# Changing an antibody Fv against NAD-dependent DNA ligase

Target, NAD-dependent DNA ligase (possibly a single domain): MDIKELINRRRRQIVLHSYLYYQLNTNIISDHTYDAWCKELAELQQKHPEESGAVEYLCKEFKDFDGSTGFHLGDADHSSHDKAMRLLRYHEKRRGS

Starting Fv, with VH and VL each numbered sequentially: VH: QVQLVQSGAEVKKPGSSVKVSCKASGYTVTDYQNHWVRQAPGQGLEWIGYIWLVKSSTEYNQKFKDKATITADESTNTAYMELSSLRSEDTAVYYCARLAPLSNYWGQGTLVTVSS VL: DIQMTQSPSTLSASVGDRVTITCSASSSVRRFHWYQQKPGKAPKLLIYTISNLASGVPARFSGSGSGTEFTLTISSLQPDDFATYYCHQSDSNPYTFGQGTKVEVK

Predicted structure:
């Protein structure tokens, strides 16, 4: 697996779930799972500093990311709204059927 | 633009009920949490509950569980709150609101006065 | 229930003053917000998620804190800032507000 692509995907995943939690006051994963994902990404970035530095998505927000400051990520990408709503509707459809 | 327009002031007798409406424009009422908050004269803000039809969820402050019933009508894009068994301490301004941080909007408030 | 306790309840200040309002939560909160309310008006979101300014809010407003202790600061009070301020948490039902802090003309 390309480590740069993995980091990019994990940044986007965490930002999307942060948006659900902080902007929409909901979740589809537990707080424990979210916190674990933040710590895992911080470790991945620390192990692969060159690849991490090459990921353009929210590079400033993730530069010194240690997994403990995740609550600001809910405001990091306001374009997340449509994606968050699509994910929420998909989740509710599967839960309801 | 997003706007929440509430029904007008009500004067009610103890023991009766009232239904306050909150018409949304600029968005579909089913897609977002529709909250209700009250403020008694000279007092602070008190959260009552919300409805969110896309999740088929309604949440209530336990204090209001037997007092308030929150509903929404998709066809008219309107949220409602009904208060039952009114008492004088239910006298307050009642607000509907969309409380998301990036899309925080409040209705103008509805004064409900309960007096004999 | 998470109790939200503001200090002070009333604050007299002059234009130009630095104003500080504190809010203490009875347990840790992540989704913490500040609202401003003027008489006869609905509350207005001022700061969301501890430290982020809501749209159109002047830079003289700032928020800080974590866990159970939070602060709203107005660096140089303006005439438009005389109002009542409420802290609010949306982590745990019931989504409680603080009792309010009235900032009034000295």

All structures and binding outcomes here come from computation, and none has been measured.

## Mutant 1

Does VL R31V + VL S51N help or harm binding?

Prediction: It harms binding greatly, and the starting design remains the baseline. In CDR-L1, VL Arg31 hydrogen-bonds to the backbone of target Tyr21 and lies against Tyr21, Tyr22 and Asn25, while VL Ser51 only grazes target His72. The mutant has no reliable modelled pose. Valine's short reach is a plausible cause, although the changes are not separated.

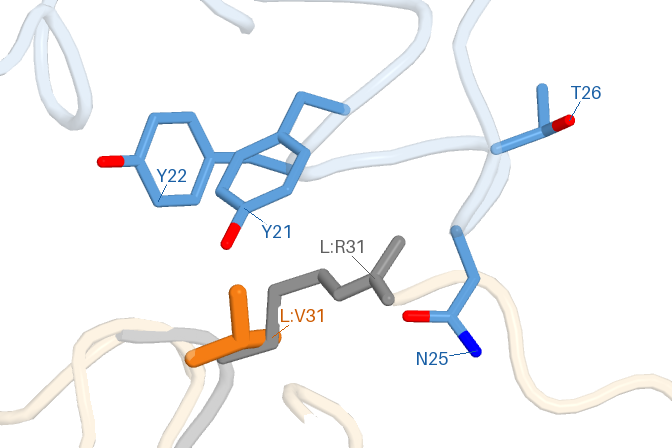
VL R31V near target Tyr21, Tyr22 and Asn25, with the old side chain gray, the new one orange and target residues blue. Dashes in these pictures mark polar contacts in a single prediction; only those that persist from model to model count as bonds in the text.

## Mutant 2

Is VH D31E + VH W52F going to bind the target worse?

Prediction: No, better, and it becomes the baseline. In CDR-H1, VH Glu31 keeps aspartate's salt bridge to target Arg89, and the longer side chain also hydrogen-bonds to His81 and packs against Met85. In CDR-H2, VH Phe52 touches target Thr26 and Leu88 as tryptophan does. VL gains hydrogen bonds to target Asn25 and His72, while VH Lys55 loses its salt bridge to target Glu92. Either change could be responsible for the gain.

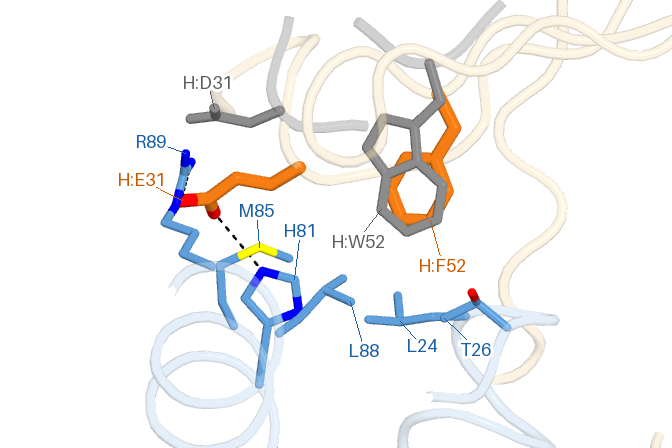
VH D31E + VH W52F with target Thr26, His81, Met85, Leu88 and Arg89.

## Mutant 3

Suppose we introduce VH K55R. What happens to binding?

Prediction: Binding increases, and Arg55 joins the baseline. Like lysine, this CDR-H2 arginine hydrogen-bonds to target Thr26 and rests against Leu88 and Glu92. It adds a hydrogen bond to the backbone of target Asn27 and restores the Glu92 salt bridge. Its broad guanidinium group can serve several partners at once, which apparently outweighs the nearby positive charge of target Arg95.

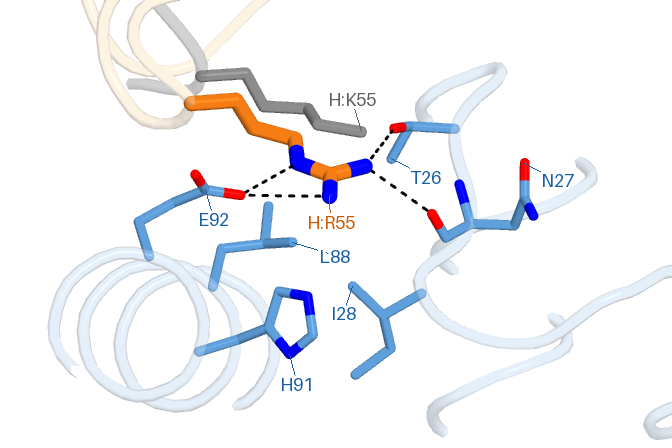
VH K55R with target Thr26, Asn27, Leu88 and Glu92.

## Mutant 4

Would you keep VH S56R or drop it?

Prediction: Either way; binding hardly shifts, and the baseline keeps serine. Neither side chain makes lasting contact with the target from this CDR-H2 position, so the new charge seems to lack a partner.

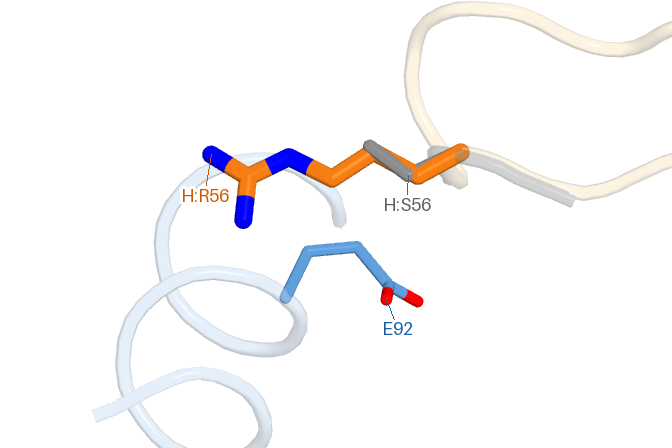
VH S56R with target Glu92.

## Mutant 5

Does VH E31Q + VH Y32M + VH L102E + VL N52L help or harm binding?

Prediction: It harms binding severely, so the baseline stands. VH Gln31 gives up the salt bridge to target Arg89 and the contact with Met85. VH Met32 still packs against target Leu24 and His81 but lacks tyrosine's hydrogen bond to His81. In CDR-H3, VH Glu102 gains a hydrogen bond to target Tyr19, but puts an acid where leucine touches the acidic Asp75. VL Leu52 touches target Phe71 as asparagine does. Lost polar pairings and charge repulsion could both contribute.

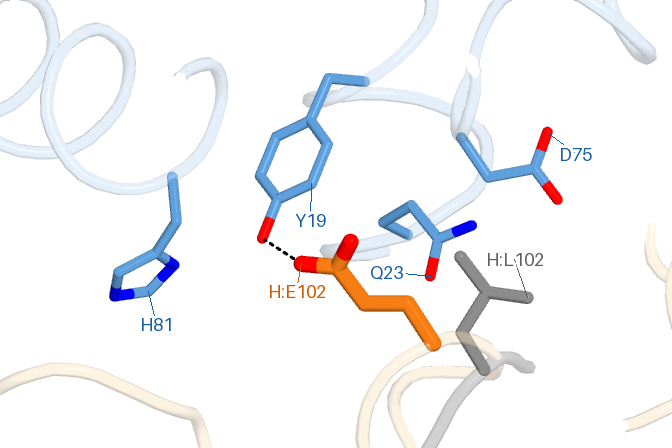
VH L102E with target Tyr19, Gln23 and Asp75.

## Mutant 6

Is VH Q33L + VH F52M + VL R31E + VL N52I going to bind worse?

Prediction: Yes, far worse, with no dependable pose, and it is discarded. In the baseline, VH Gln33 hydrogen-bonds to the backbone of target Leu24 and Asn25, and VL Arg31 to that of Tyr21. Neither leucine nor glutamate can act as a side-chain donor in their place, which may explain the loss. The contacts of VH Phe52 with target Thr26 and VL Asn52 with target Phe71 are also at stake.

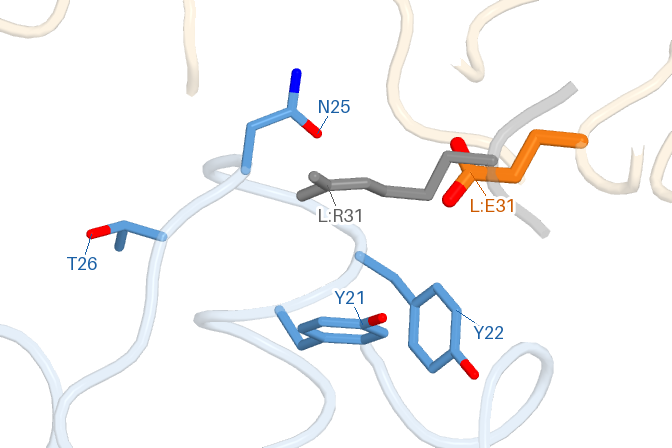
VL R31E with target Tyr21, Tyr22 and Asn25.

## Mutant 7

What happens to binding if we introduce VH T58I?

Prediction: Binding stays about where it is, as does the baseline. Neither threonine nor isoleucine engages the target from this part of CDR-H2, so the extra hydrophobic surface presumably goes unused.

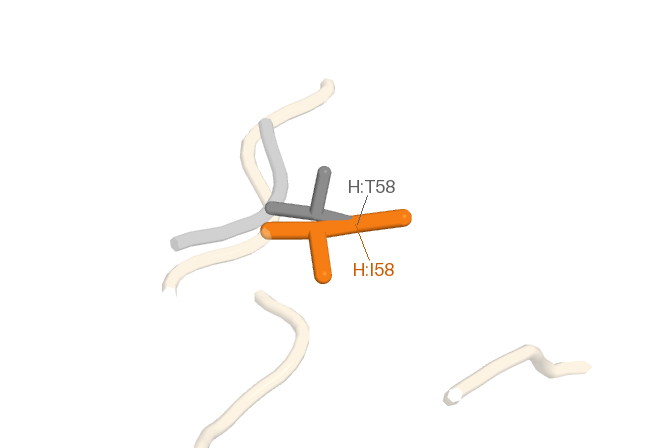
VH T58I, with no target residue near enough to draw.

## Mutant 8

Would you keep or drop VH E31D + VH F52W + VH R55M + VL N52G?

Prediction: Drop it; binding suffers badly. VH Asp31 holds target His81 and Met85 but here misses the Arg89 salt bridge. VH Met55 still lies against target Leu88 and Glu92, without arginine's salt bridge or hydrogen bonds. VH Trp52 extends its packing to target Leu24 and Leu88, while VL Gly52 loses touch with target Phe71. The added packing seems a poor exchange for the polar links.

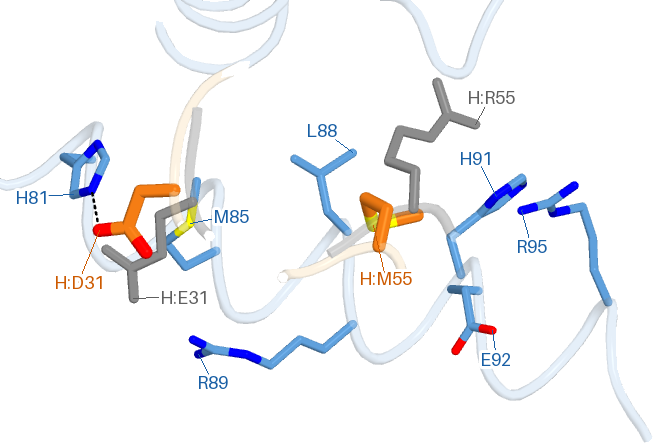
VH R55M + VH E31D with target His81, Met85, Leu88, Arg89 and Glu92.

## Mutant 9

Does VH S56R + VH P101G + VL V29I + VL N52G help or harm binding?

Prediction: It helps, and all four changes enter the baseline. The new side chains touch little. In CDR-H3, VH Gly101 only brushes target Tyr22 and Gln23, where proline packs. VH Arg56 skims target Glu92 and Gly96, VL Gly52 eases away from target Phe71, and VL29 stays out of contact.

The gains appear nearby: VH Ala100 meets target Leu24, and framework VL Tyr48 packs against target Tyr22 and hydrogen-bonds to its backbone. Small, flexible glycines may let these neighbours settle, but no single change can be credited.

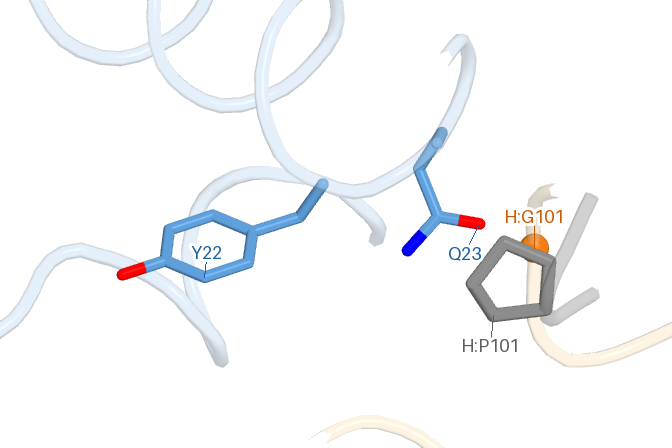
VH P101G with target Tyr22 and Gln23.

## Mutant 10

Is VL S90T going to bind worse?

Prediction: No, about equally, and serine stays in the baseline. In CDR-L3, VL Ser90 hydrogen-bonds to target Asn25 through both side chain and backbone. Threonine keeps the side-chain bond, and VH Gln33 gains one to Asn25, perhaps making up the difference.

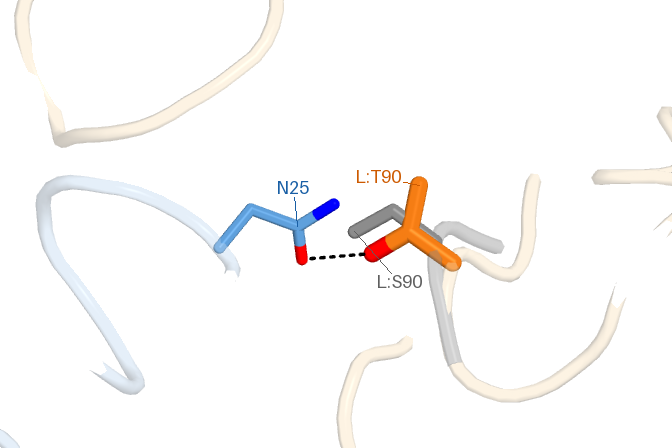
VL S90T with target Asn25.

## Mutant 11

Suppose we introduce VL Y95F. What happens to binding?

Prediction: Binding stays essentially put, leaving the baseline unchanged. Both rings merely graze target Asn25 from CDR-L3, so the tyrosine hydroxyl appears dispensable.

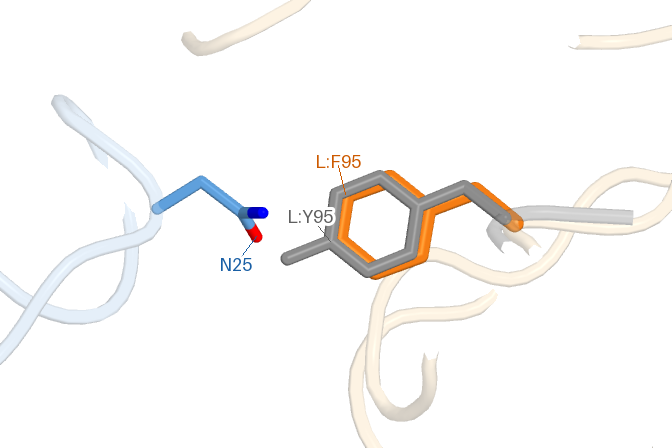
VL Y95F with target Asn25.

## Mutant 12

Would you keep VL D91N or drop it?

Prediction: Either way; binding barely moves, and the baseline retains aspartate. VL Asp91 in CDR-L3 just brushes target Tyr21, and asparagine makes no lasting contact. VL Arg30 and Arg31 loosen their hold on Tyr21 while VH Gln33 gains a hydrogen bond to target Asn25. The charge at VL91 seems unnecessary.

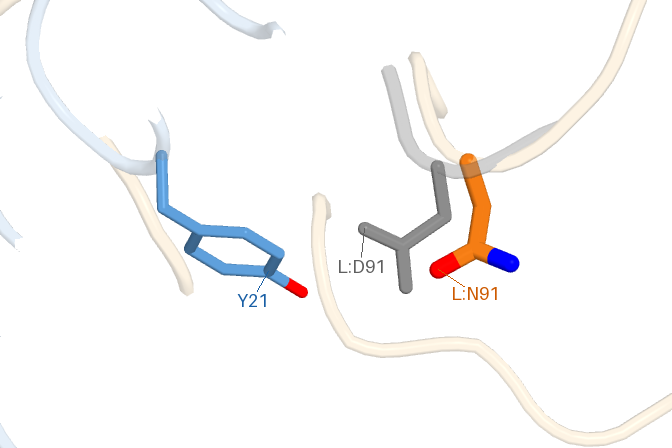
VL D91N with target Tyr21.

## Mutant 13

Does VH F52W + VH R55K help or harm binding?

Prediction: It harms binding greatly and is set aside. VH Lys55 keeps the hydrogen bond to target Thr26 but loses the Asn27 backbone bond and the Glu92 salt bridge, mirroring mutant 3. VH Trp52 spreads from target Thr26 onto Leu24 and Leu88, while VH Gln33 loses its bond to the backbone of target Asn25. Lysine probably accounts for part of the loss, and the bulkier ring may also disturb its neighbours.

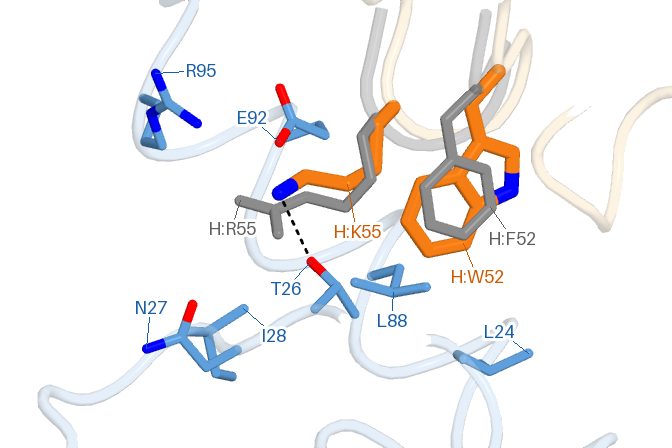
VH R55K + VH F52W with target Leu24, Thr26, Asn27, Leu88 and Glu92.

## Mutant 14

Is VL R31M going to bind worse?

Prediction: No, about equally, and the baseline keeps arginine. VL Met31 forfeits the hydrogen bonds to target Asn25 and the Tyr21 backbone but packs against Tyr21 and Tyr22. A long, flexible side chain lying along these rings may therefore matter more than charge or hydrogen bonding. That would also fit the losses with valine and glutamate, though both come with other changes.

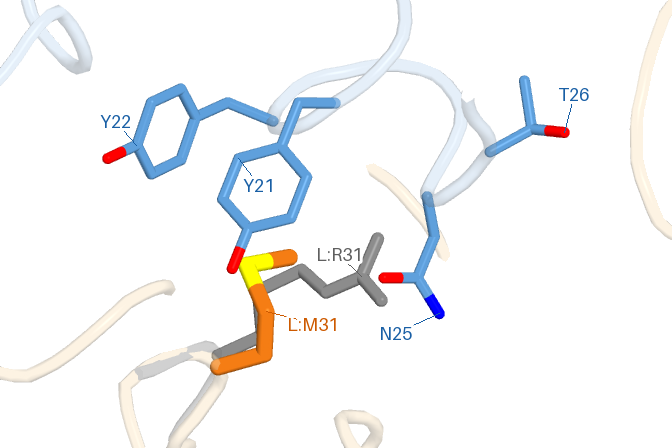
VL R31M with target Tyr21, Tyr22 and Asn25.

## Mutant 15

What happens to binding with VH E31L + VH F52Y + VL R30V + VL Y95N?

Prediction: Binding decreases sharply, no trustworthy pose emerges, and the baseline holds. The changes remove the charges behind two salt bridges, VH Glu31 to target Arg89 and VL Arg30 to target Asp35, which is a likely cause. They also add a hydroxyl to the VH52 ring beside target Thr26 and remove the VL95 ring near target Asn25, with unknown individual effects.

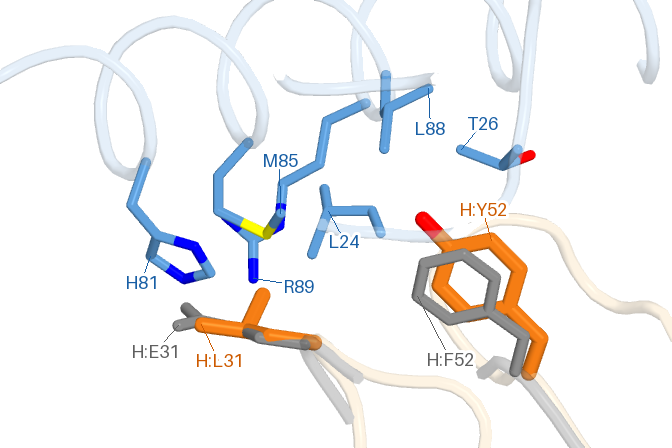
VH E31L + VH F52Y laid onto the baseline's pose, with target Thr26, His81, Met85 and Arg89.

## Mutant 16

Would you keep VH G101N or drop it?

Prediction: Drop it; binding suffers. Where glycine hardly touches the target, VH Asn101 packs against target Tyr21 and Tyr22 and hydrogen-bonds to their backbones and to Asn25. However, VL Arg30 loses its packing on Tyr21, VL Arg31 its bond to that residue's backbone, and VH Ala100 its contact with target Leu24. Asparagine seems to compete for a surface its neighbours already serve, so more contacts at one position need not improve the whole.

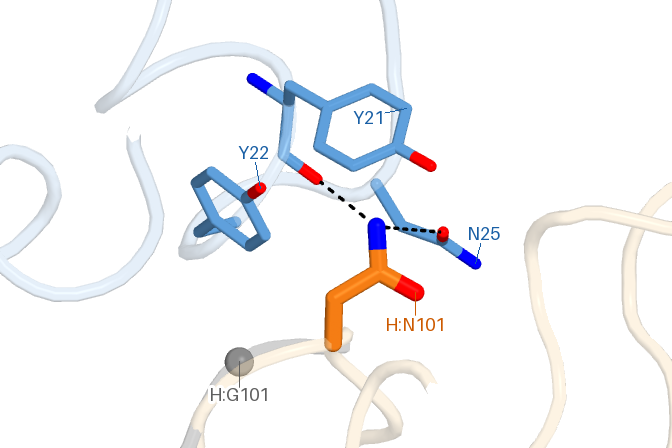
VH G101N with target Tyr21, Tyr22 and Asn25, the old binder laid onto the new pose.

## Mutant 17

Does VH E31V + VH V54Q + VL Y48M + VL S90H help or harm binding?

Prediction: It harms binding severely, leaving no credible pose, and is not kept. Valine cannot reproduce VH Glu31's polar links to target His81 and Arg89. Polar glutamine replaces VH Val54, which sits against target Met85, Leu88 and Arg89. Methionine lacks the hydroxyl with which VL Tyr48 can bond to the backbone of target Tyr22, and histidine is much larger than VL Ser90 beside target Asn25. Any of these could contribute.

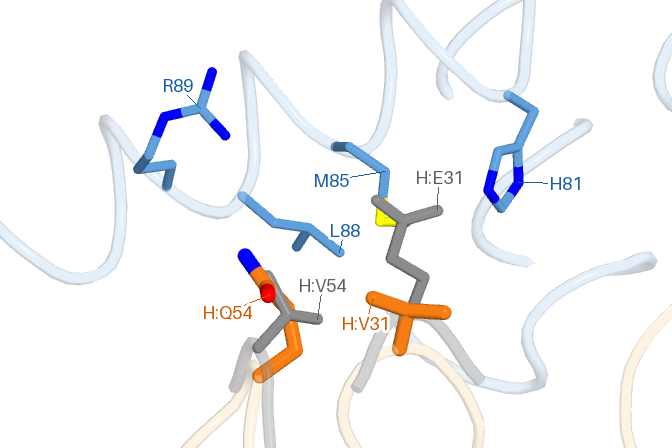
VH V54Q + VH E31V with target His81, Met85, Leu88 and Arg89.

## Mutant 18

Is VH E31Y + VL R30T + VL R31G + VL D91K going to bind worse?

Prediction: Yes, far worse, and the baseline stands. VH Tyr31 packs against target Met85 and Arg89 and hydrogen-bonds to Arg89, but loses the salt bridge and the His81 bond. VH Tyr32 and Val54 also shed contacts with that helix. VL Thr30 and Gly31 no longer hold target Tyr21, Asn25 or Asp35, and VL Lys91 only grazes target Asp31. Both chains appear to lose their grip together.

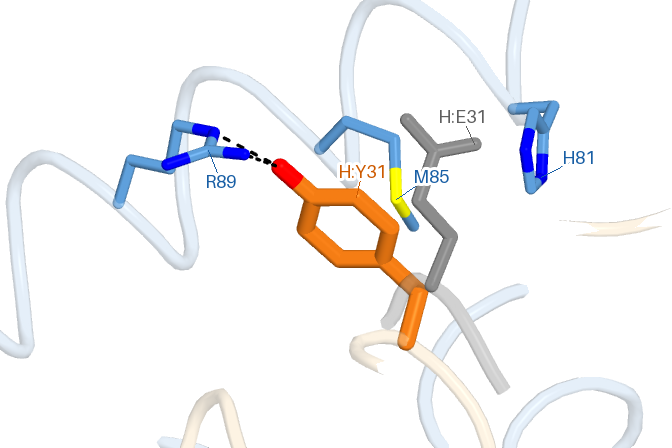
VH E31Y with target His81, Met85 and Arg89.

## The resulting design

Mutant 9 is the best overall, with a confidently modelled interface and far better predicted binding than the start. It carries VH D31E + VH W52F + VH K55R + VH S56R + VH P101G + VL V29I + VL N52G.

Its sequence: VH: QVQLVQSGAEVKKPGSSVKVSCKASGYTVTEYQNHWVRQAPGQGLEWIGYIFLVRRSTEYNQKFKDKATITADESTNTAYMELSSLRSEDTAVYYCARLAGLSNYWGQGTLVTVSS VL: DIQMTQSPSTLSASVGDRVTITCSASSSIRRFHWYQQKPGKAPKLLIYTISGLASGVPARFSGSGSGTEFTLTISSLQPDDFATYYCHQSDSNPYTFGQGTKVEVK

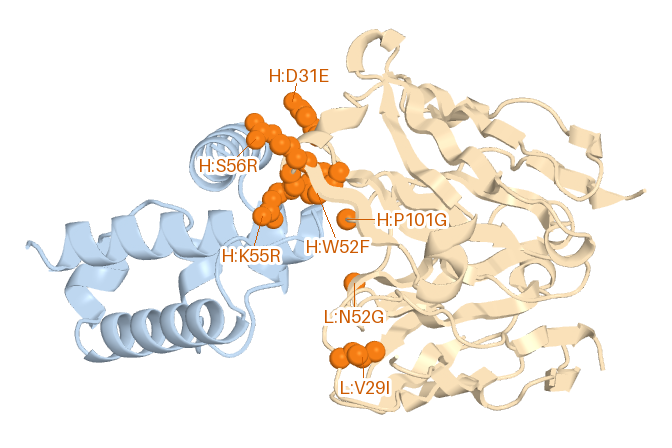
The whole final complex, with the target pale blue, the binder pale orange and side chains that differ from the start as orange spheres.

## What this target wants

Along the target helix from His81 to Glu92, the predictions favor complementary charges with enough reach: glutamate at VH31 for Arg89 and His81, and arginine at VH55 for Glu92 and the Thr26–Asn27 loop. VH Tyr32, Phe52 and Val54 supply the surrounding packing. Arg55 has direct support from a single change, whereas Glu31 and Phe52 are judged only in combinations.

Around target Tyr21 to Asn25, they favor a long side chain at VL31, either arginine or methionine, and glycine over asparagine at VH101. VH Gln33, VL Tyr48 and a small hydroxyl residue at VL90 provide hydrogen bonds. VH Ala100 and VL Thr49 add packing, and VL Arg30 pairs with target Asp35.

The predictions argue against removing the salt bridges, shortening VL31, returning to tryptophan at VH52 alongside a weaker partner at VH55, or crowding VH101. The single changes tried at the peripheral positions VH56, VH58, VL91 and VL95 make little difference to predicted binding.